The binder discussed here covers a patch of the target built mostly from β-strands, with a greasy middle and a charged, polar rim. The target is a Bacterial toxin 35 domain-containing protein from Bacillota, and the sequence below may be one domain of it. The binder is a 69-residue minibinder that meets this patch with two helices and the loop between them. Nothing here has been tested at the bench: the structures and the outcomes alike are computed, not measured.

Target sequence: MPSSKVHDAIGKLNSNQIKHIINGSKKSNHQWEKLVPDKNWGKIKEIIIDVMHNGADIPYKSVSSRVKMVNGQLVQVTYKKLPDGTIRISDAWVK

Starting binder sequence: DNEEEESERIERALRRLFREFLREYRASGKKNPELRRSVLEFLSEHKEEAENPELKQFIRELMEEVKKA

Here is the predicted structure of the unmutated complex.
Amino acid sequence: MPSSKVHDAIGKLNSNQIKHIINGSKKSNHQWEKLVPDKNWGKIKEIIIDVMHNGADIPYKSVSSRVKMVNGQLVQVTYKKLPDGTIRISDAWVK
Amino acid sequence: DNEEEESERIERALRRLFREFLREYRASGKKNPELRRSVLEFLSEHKEEAENPELKQFIRELMEEVKKA
């Protein structure tokens, strides 16, 4: 995955999207404390970038995803590829 | 055709993930049961979502390899 597309996608995340990535929902704890004890977004963001660059590209339901082992944990990042080739990150979590 | 090419791409991606798992799991001295469980759960979810019977069977076989690791 090209580095500029990944960084652009990260930069387009708004605060509500970032909060959802960090905390998840009532149904789904995102478990970021397993890799980032303080859930610092800067550190989580770096992991997301790593997974998008180096992860295996495997479909997830109706969207695309990248999956990678990170320090003994399995991390998944979901995204959409828009018609113009740009990337929109939708979610990310530790499985 | 498009469907067969996509299935083969997914199989290659899953084998890559399996090799990453083996590397990490062996490096831990096989003392990371949480990682093994996470990988099995991921494969199980993907198997349930797959519509292609050959892909389902491939995932089933890969799960057996994870269990034997």

In the middle of the patch, the target shows Ile58, Pro59, Val67, Met69 and Leu74. Around them lie Asp57, which is acidic, and Lys34 and Lys95, which are basic. Backbone groups at Asn54, Gly72 and elsewhere are also open to hydrogen bonds. In the starting binder, Leu14, Leu17, Leu35 and Phe42 face the greasy middle, while Arg9, Glu34 and Glu45 work at the rim. Each variant below is compared with the parent sequence, meaning the best design so far.

The first variant carries two substitutions on helix 2, Glu34 to Pro and Phe42 to Leu. Glu34 forms a salt bridge with the target's Lys34, and Phe42 lies against Ile58, Val67, Leu74 and Lys95. The modelled interaction gets weaker, so the parent sequence stays as it is. Pro34 has no steady contact, and Leu42 keeps only Val67 and Lys95. Proline carries no charge to offer Lys34, which probably hurts, but the pair was tried together and the blame can't be divided.

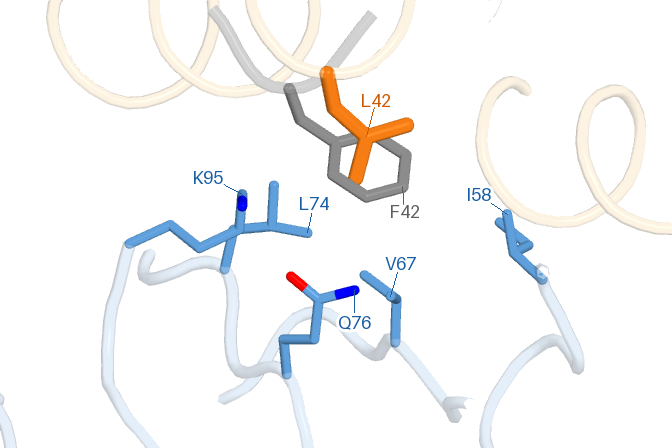
Phe42 to Leu near the target's Ile58, Val67, Leu74 and Lys95, with the old side chain in gray, the new one in orange and the target's residues in blue. These views use one predicted model apiece and draw its polar contacts as dashes; the text counts only contacts that most of the models share.

Next come Glu6 to His, at the start of helix 1, and Phe42 to Arg. Glu6 only grazes the target's Pro59; Phe42 has the four contacts just described. This time the modelled interaction gets much weaker, and the pair is dropped. His6 touches nothing steadily. Arg42 reaches Tyr60, Gln76 and the backbone of Pro59, but loses Ile58 and Val67. A likely reason is that a charged side chain is a poor substitute for a greasy one here, and it also sits near the like-charged Lys95.

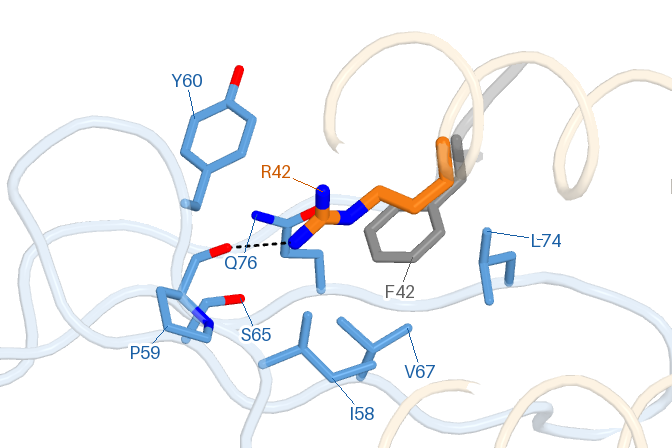
Phe42 to Arg beside the target's Ile58, Pro59, Tyr60, Leu74 and Gln76.

Arg9 to Tyr is a single substitution on helix 1. The Arg9 side chain hydrogen-bonds to the backbone of the target's Asp57. With tyrosine there, the predicted binding weakens, and Arg9 is kept. Tyr9 still finds Asp57, resting against it and hydrogen-bonding to it. What it lacks is a positive charge beside an acidic residue, which may be the cost.

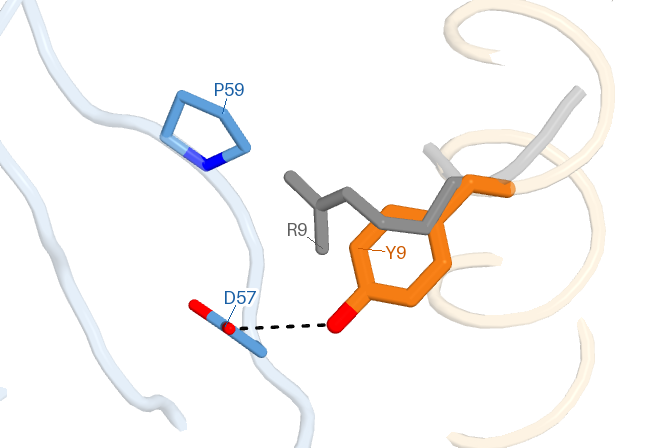
Arg9 to Tyr beside the target's Asp57 and Pro59.

Phe21 to Thr comes next, also on helix 1, where Phe21 just brushes the target's Met69. The modelled interaction becomes much weaker, and the parent sequence is unchanged. Thr21 itself rests against Met69, yet the binder's Leu17 loses Met69, and Leu35 loses Gly72 and Gln73. Threonine is smaller and more polar than phenylalanine, so it may support its greasy neighbors less well.

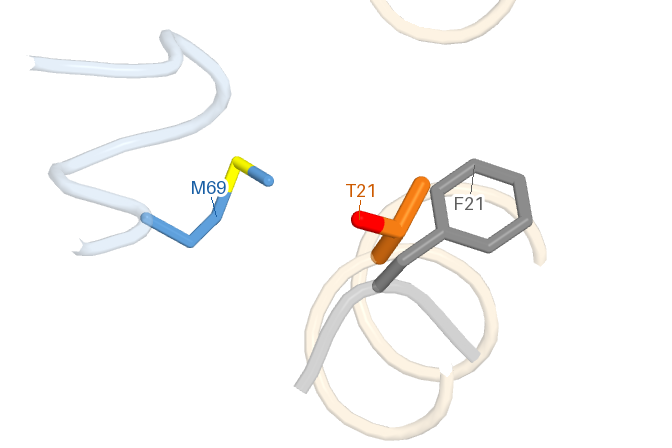
Phe21 to Thr at the target's Met69.

Another variant pairs Glu24 to Asp on helix 1 with Glu45 to Arg on helix 2. Glu24 lies against Met69 and hydrogen-bonds to the backbone of Gly72, while Glu45 forms a salt bridge with the target's Lys95. Together the substitutions cause a large predicted loss, and neither is carried forward. Asp24 keeps the Gly72 bond but not Met69, and Arg45 has no steady contact. Arginine and Lys95 are both positive, so repulsion is a plausible factor, though the shorter Asp24 may share the blame.

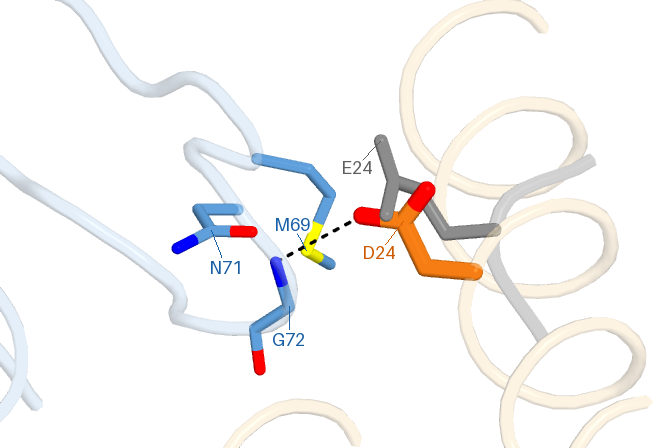
Glu24 to Asp near the target's Met69, Asn71 and Gly72.

Leu14 to Phe enlarges a helix 1 side chain that lies against the target's Ile58. The modelled interaction is about as strong as before, and the parent sequence keeps its leucine. Phe14 holds the same contact, and Glu45 gains a hydrogen bond to Tyr60. Both side chains are greasy, which probably explains why the swap matters so little.

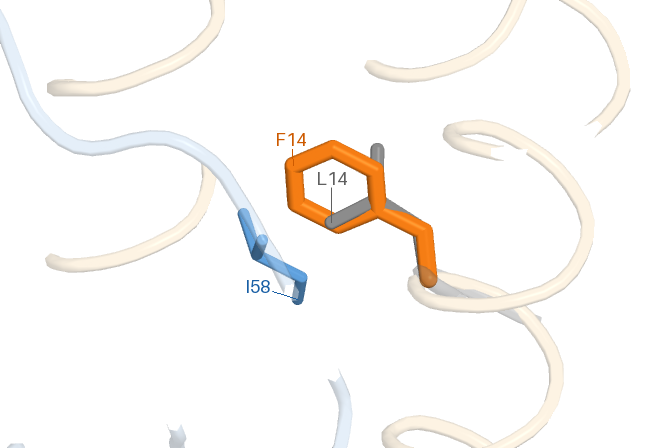
Leu14 to Phe at the target's Ile58.

Two helix 2 substitutions follow: Glu45 to Pro and Glu49 to Leu. Glu45 holds its salt bridge with Lys95, and Glu49 skims the target's Lys61. The predicted interaction weakens sharply, and the pair is rejected. Pro45 and His46 now lie against Tyr60, and Leu49 against Lys61. Those new contacts seem not to repay the lost negative charge opposite Lys95, although the two substitutions can't be separated.

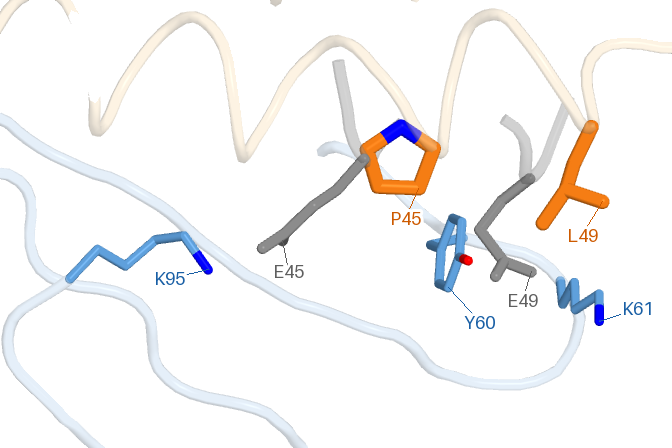
Glu45 to Pro and Glu49 to Leu near the target's Tyr60, Lys61 and Lys95.

Tyr25 to Met changes a helix 1 residue that has no steady contact with the target. The modelled interaction gets stronger, and Met25 joins the parent sequence. Met25 doesn't touch the target either; the one recorded gain is that Phe21 now rests against Met69. The contacts don't really explain the improvement.

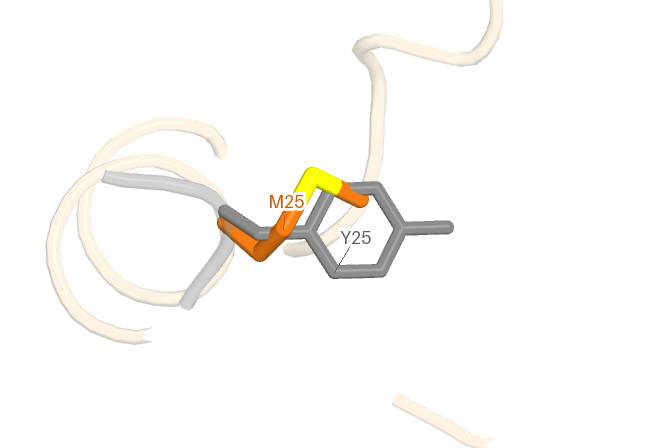
Tyr25 to Met, with no target residue close enough to be drawn.

In this new parent, Leu35 to Gln is tried on helix 2. Leu35 lies against the target's Met69, Gly72 and Gln73. The outcome is a much weaker predicted interaction, so Leu35 remains. Gln35 keeps Met69 and Gly72, but Leu17 and Phe21 both lose Met69, and Asn32 loses its bond to the backbone of Gly72. A polar side chain probably suits this greasy spot badly.

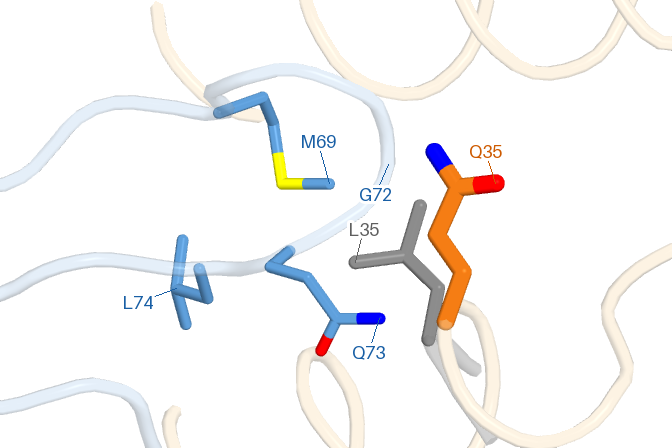
Leu35 to Gln near the target's Met69, Gly72, Gln73 and Leu74.

The following variant joins Arg16 to Gln on helix 1 with Ser38 to Ala on helix 2. The side chain of Arg16 hydrogen-bonds to the backbone of Asn54, and that of Ser38 to the backbone of Lys95. Predicted binding improves, and both substitutions are carried forward. Gln16 keeps the Asn54 bond and also rests against Ala56. Ala38 gives up its hydrogen bond but lies against Lys95, and Leu35 gains Leu74. Alanine is less polar than serine, which may suit a site beside greasy residues, but the gain belongs to the pair.

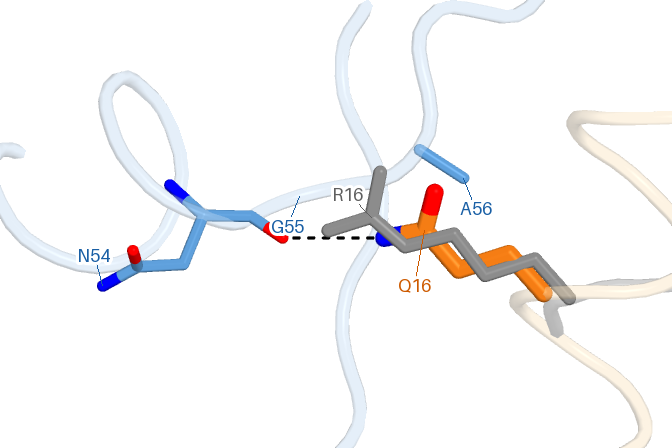
Arg16 to Gln by the target's Asn54, Gly55 and Ala56.

Gln16 to Phe is then combined with Glu45 to Arg. Gln16 has the contacts just gained, while Glu45 in this parent merely grazes Tyr60 and Lys95. The modelled interaction weakens, and the parent sequence stands. Phe16 hardly meets Asn54 or Ala56, Arg45 only skims Tyr60, and Glu20 loses a hydrogen bond to the backbone of Met69. Phenylalanine's side chain can't form the hydrogen bond that glutamine's does, a likely part of the loss.

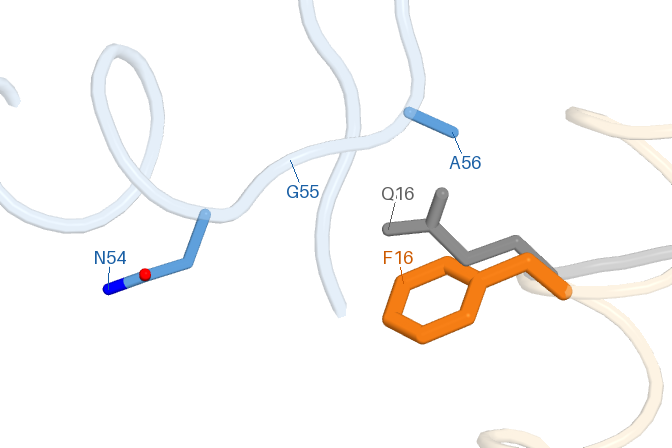
Gln16 to Phe by the target's Asn54, Gly55 and Ala56.

Phe42 to Leu returns, now with His46 to Gln. Phe42 still touches Ile58, Val67, Leu74 and Lys95; His46 lies against Ile58 and Pro59 and hydrogen-bonds to the backbone of Pro59. The modelled interaction gets stronger, and both substitutions enter the parent sequence. Leu42 keeps all four contacts, and Gln46 keeps Ile58 and the hydrogen bond. Nearby, Ala13 trades Ile58 for Ala56, Ala38 adds Leu74, and Val39 loses Met69. Leucine is smaller but still greasy, so it can plausibly fill this role, though the pair shares the credit.

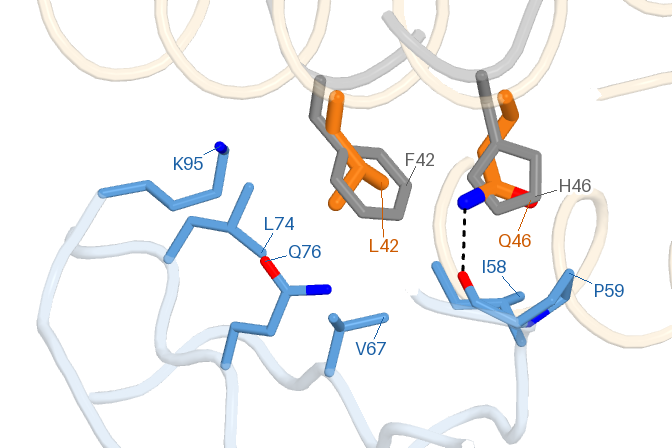
Phe42 to Leu and His46 to Gln near the target's Ile58, Pro59, Val67, Leu74 and Lys95.

Gln16 to Lys and Glu41 to Arg each bring in a positive charge. Gln16 bonds to the backbone of Asn54 and rests against Ala56, and Glu41 lies against Lys95. Overall, the predicted strength hardly moves, and the parent sequence is kept. Lys16 preserves both contacts, while Arg41 only brushes Lys95. Like glutamine, lysine can hydrogen-bond through its side chain, which may be why position 16 tolerates it.

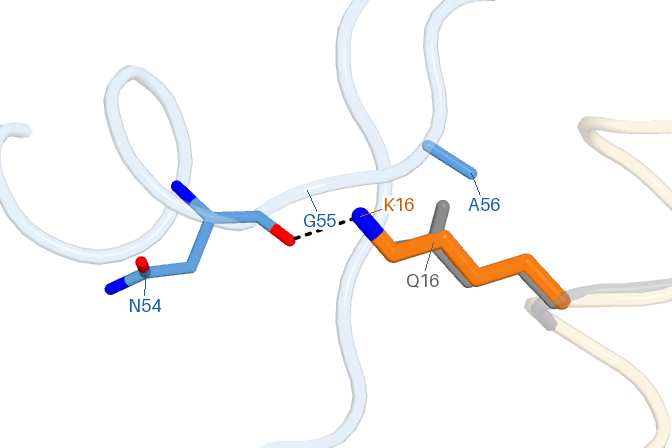
Gln16 to Lys by the target's Asn54, Gly55 and Ala56.

Glu24 to Leu is paired with Gln46 to Val. Glu24 contacts Met69 and the backbone of Gly72; Gln46 contacts Ile58 and the backbone of Pro59. The modelled interaction gets weaker, and neither substitution is kept. Leu24 still rests against Met69, but Val46 just grazes Ile58 and Pro59, and Gln16 loses its contacts with Asn54 and Ala56. Both new side chains are nonpolar, so two hydrogen bonds to the target's backbone disappear, a probable cause.

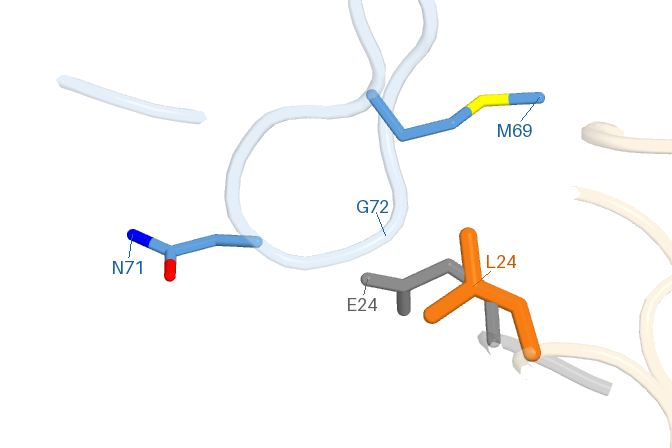
Glu24 to Leu near the target's Met69, Asn71 and Gly72.

Glu20 to Asp and Phe21 to Leu sit side by side on helix 1. Glu20 lies against Met69 and hydrogen-bonds to its backbone, and Phe21 also rests against Met69. Again the prediction is a weaker interaction, and the parent sequence holds. Both new residues still touch Met69, but Asp20 lacks the hydrogen bond, and Gln16 loses Asn54 and Ala56. Aspartate is shorter than glutamate, which may explain the missing bond; how much Leu21 contributes is unclear.

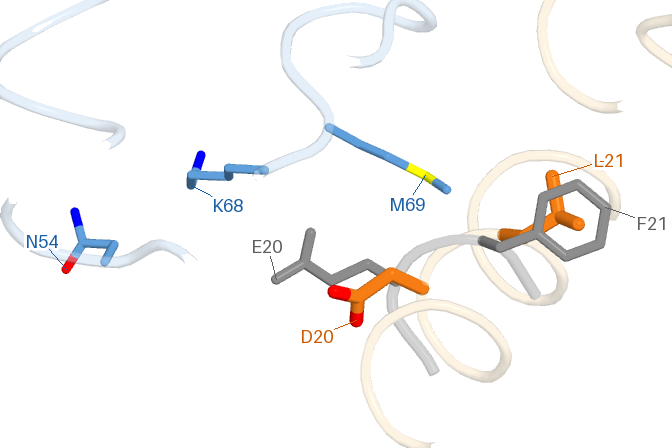
Glu20 to Asp and Phe21 to Leu near the target's Asn54, Lys68 and Met69.

Leu17 to Phe enlarges a helix 1 residue that lies against Val67 and Met69. The modelled interaction stays about level, and Leu17 is retained. Phe17 keeps both contacts and adds Leu74, while Ala13 loses Ala56. One greasy side chain replaces another, so a small effect is reasonable.

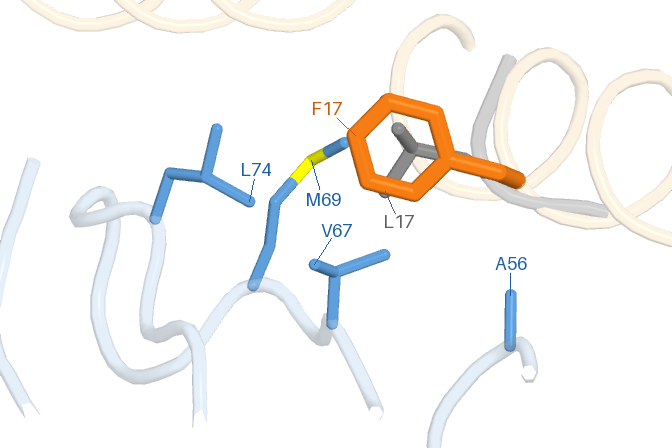
Leu17 to Phe among the target's Ala56, Val67, Met69 and Leu74.

The best design therefore differs from the starting binder by five substitutions: Tyr25 to Met, Arg16 to Gln, Ser38 to Ala, Phe42 to Leu and His46 to Gln. Its modelled interaction is much stronger than the starting one, and its interface is predicted with confidence.

Best binder sequence: DNEEEESERIERALRQLFREFLREMRASGKKNPELRRAVLELLSEQKEEAENPELKQFIRELMEEVKKA

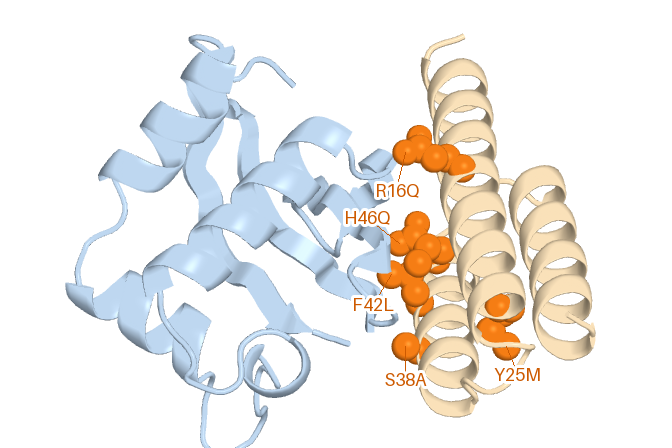
The whole final complex, with the target in pale blue, the binder in pale orange and the side chains that differ from the start as orange spheres.

What does this target want from a binder? The predictions favor a greasy core facing Ile58, Val67, Met69 and Leu74. Positions 14 and 17 accept either leucine or phenylalanine, and position 35 favors leucine over glutamine. Position 42 does well with leucine in the right company, while arginine there came with a large loss. Position 21 favors phenylalanine: threonine is much worse, and leucine was tried only alongside another change.

Around that core, the predictions favor side chains that match the rim. Arginine at position 9 suits Asp57 better than tyrosine does. Glutamate at 34 and 45 suits Lys34 and Lys95, and every variant that replaced either one scored worse, though always with a second substitution. Glutamine at 16 and 46, and glutamate at 20 and 24, can hydrogen-bond to the target's backbone; the variants that lost these bonds were weaker, again in pairs. The things to avoid, then, are polar or charged residues in the greasy middle, positive charge at position 45 facing Lys95, and greasy replacements where a side chain bonds to the backbone. Met25 is a reminder that a residue can matter in the model without touching the target at all.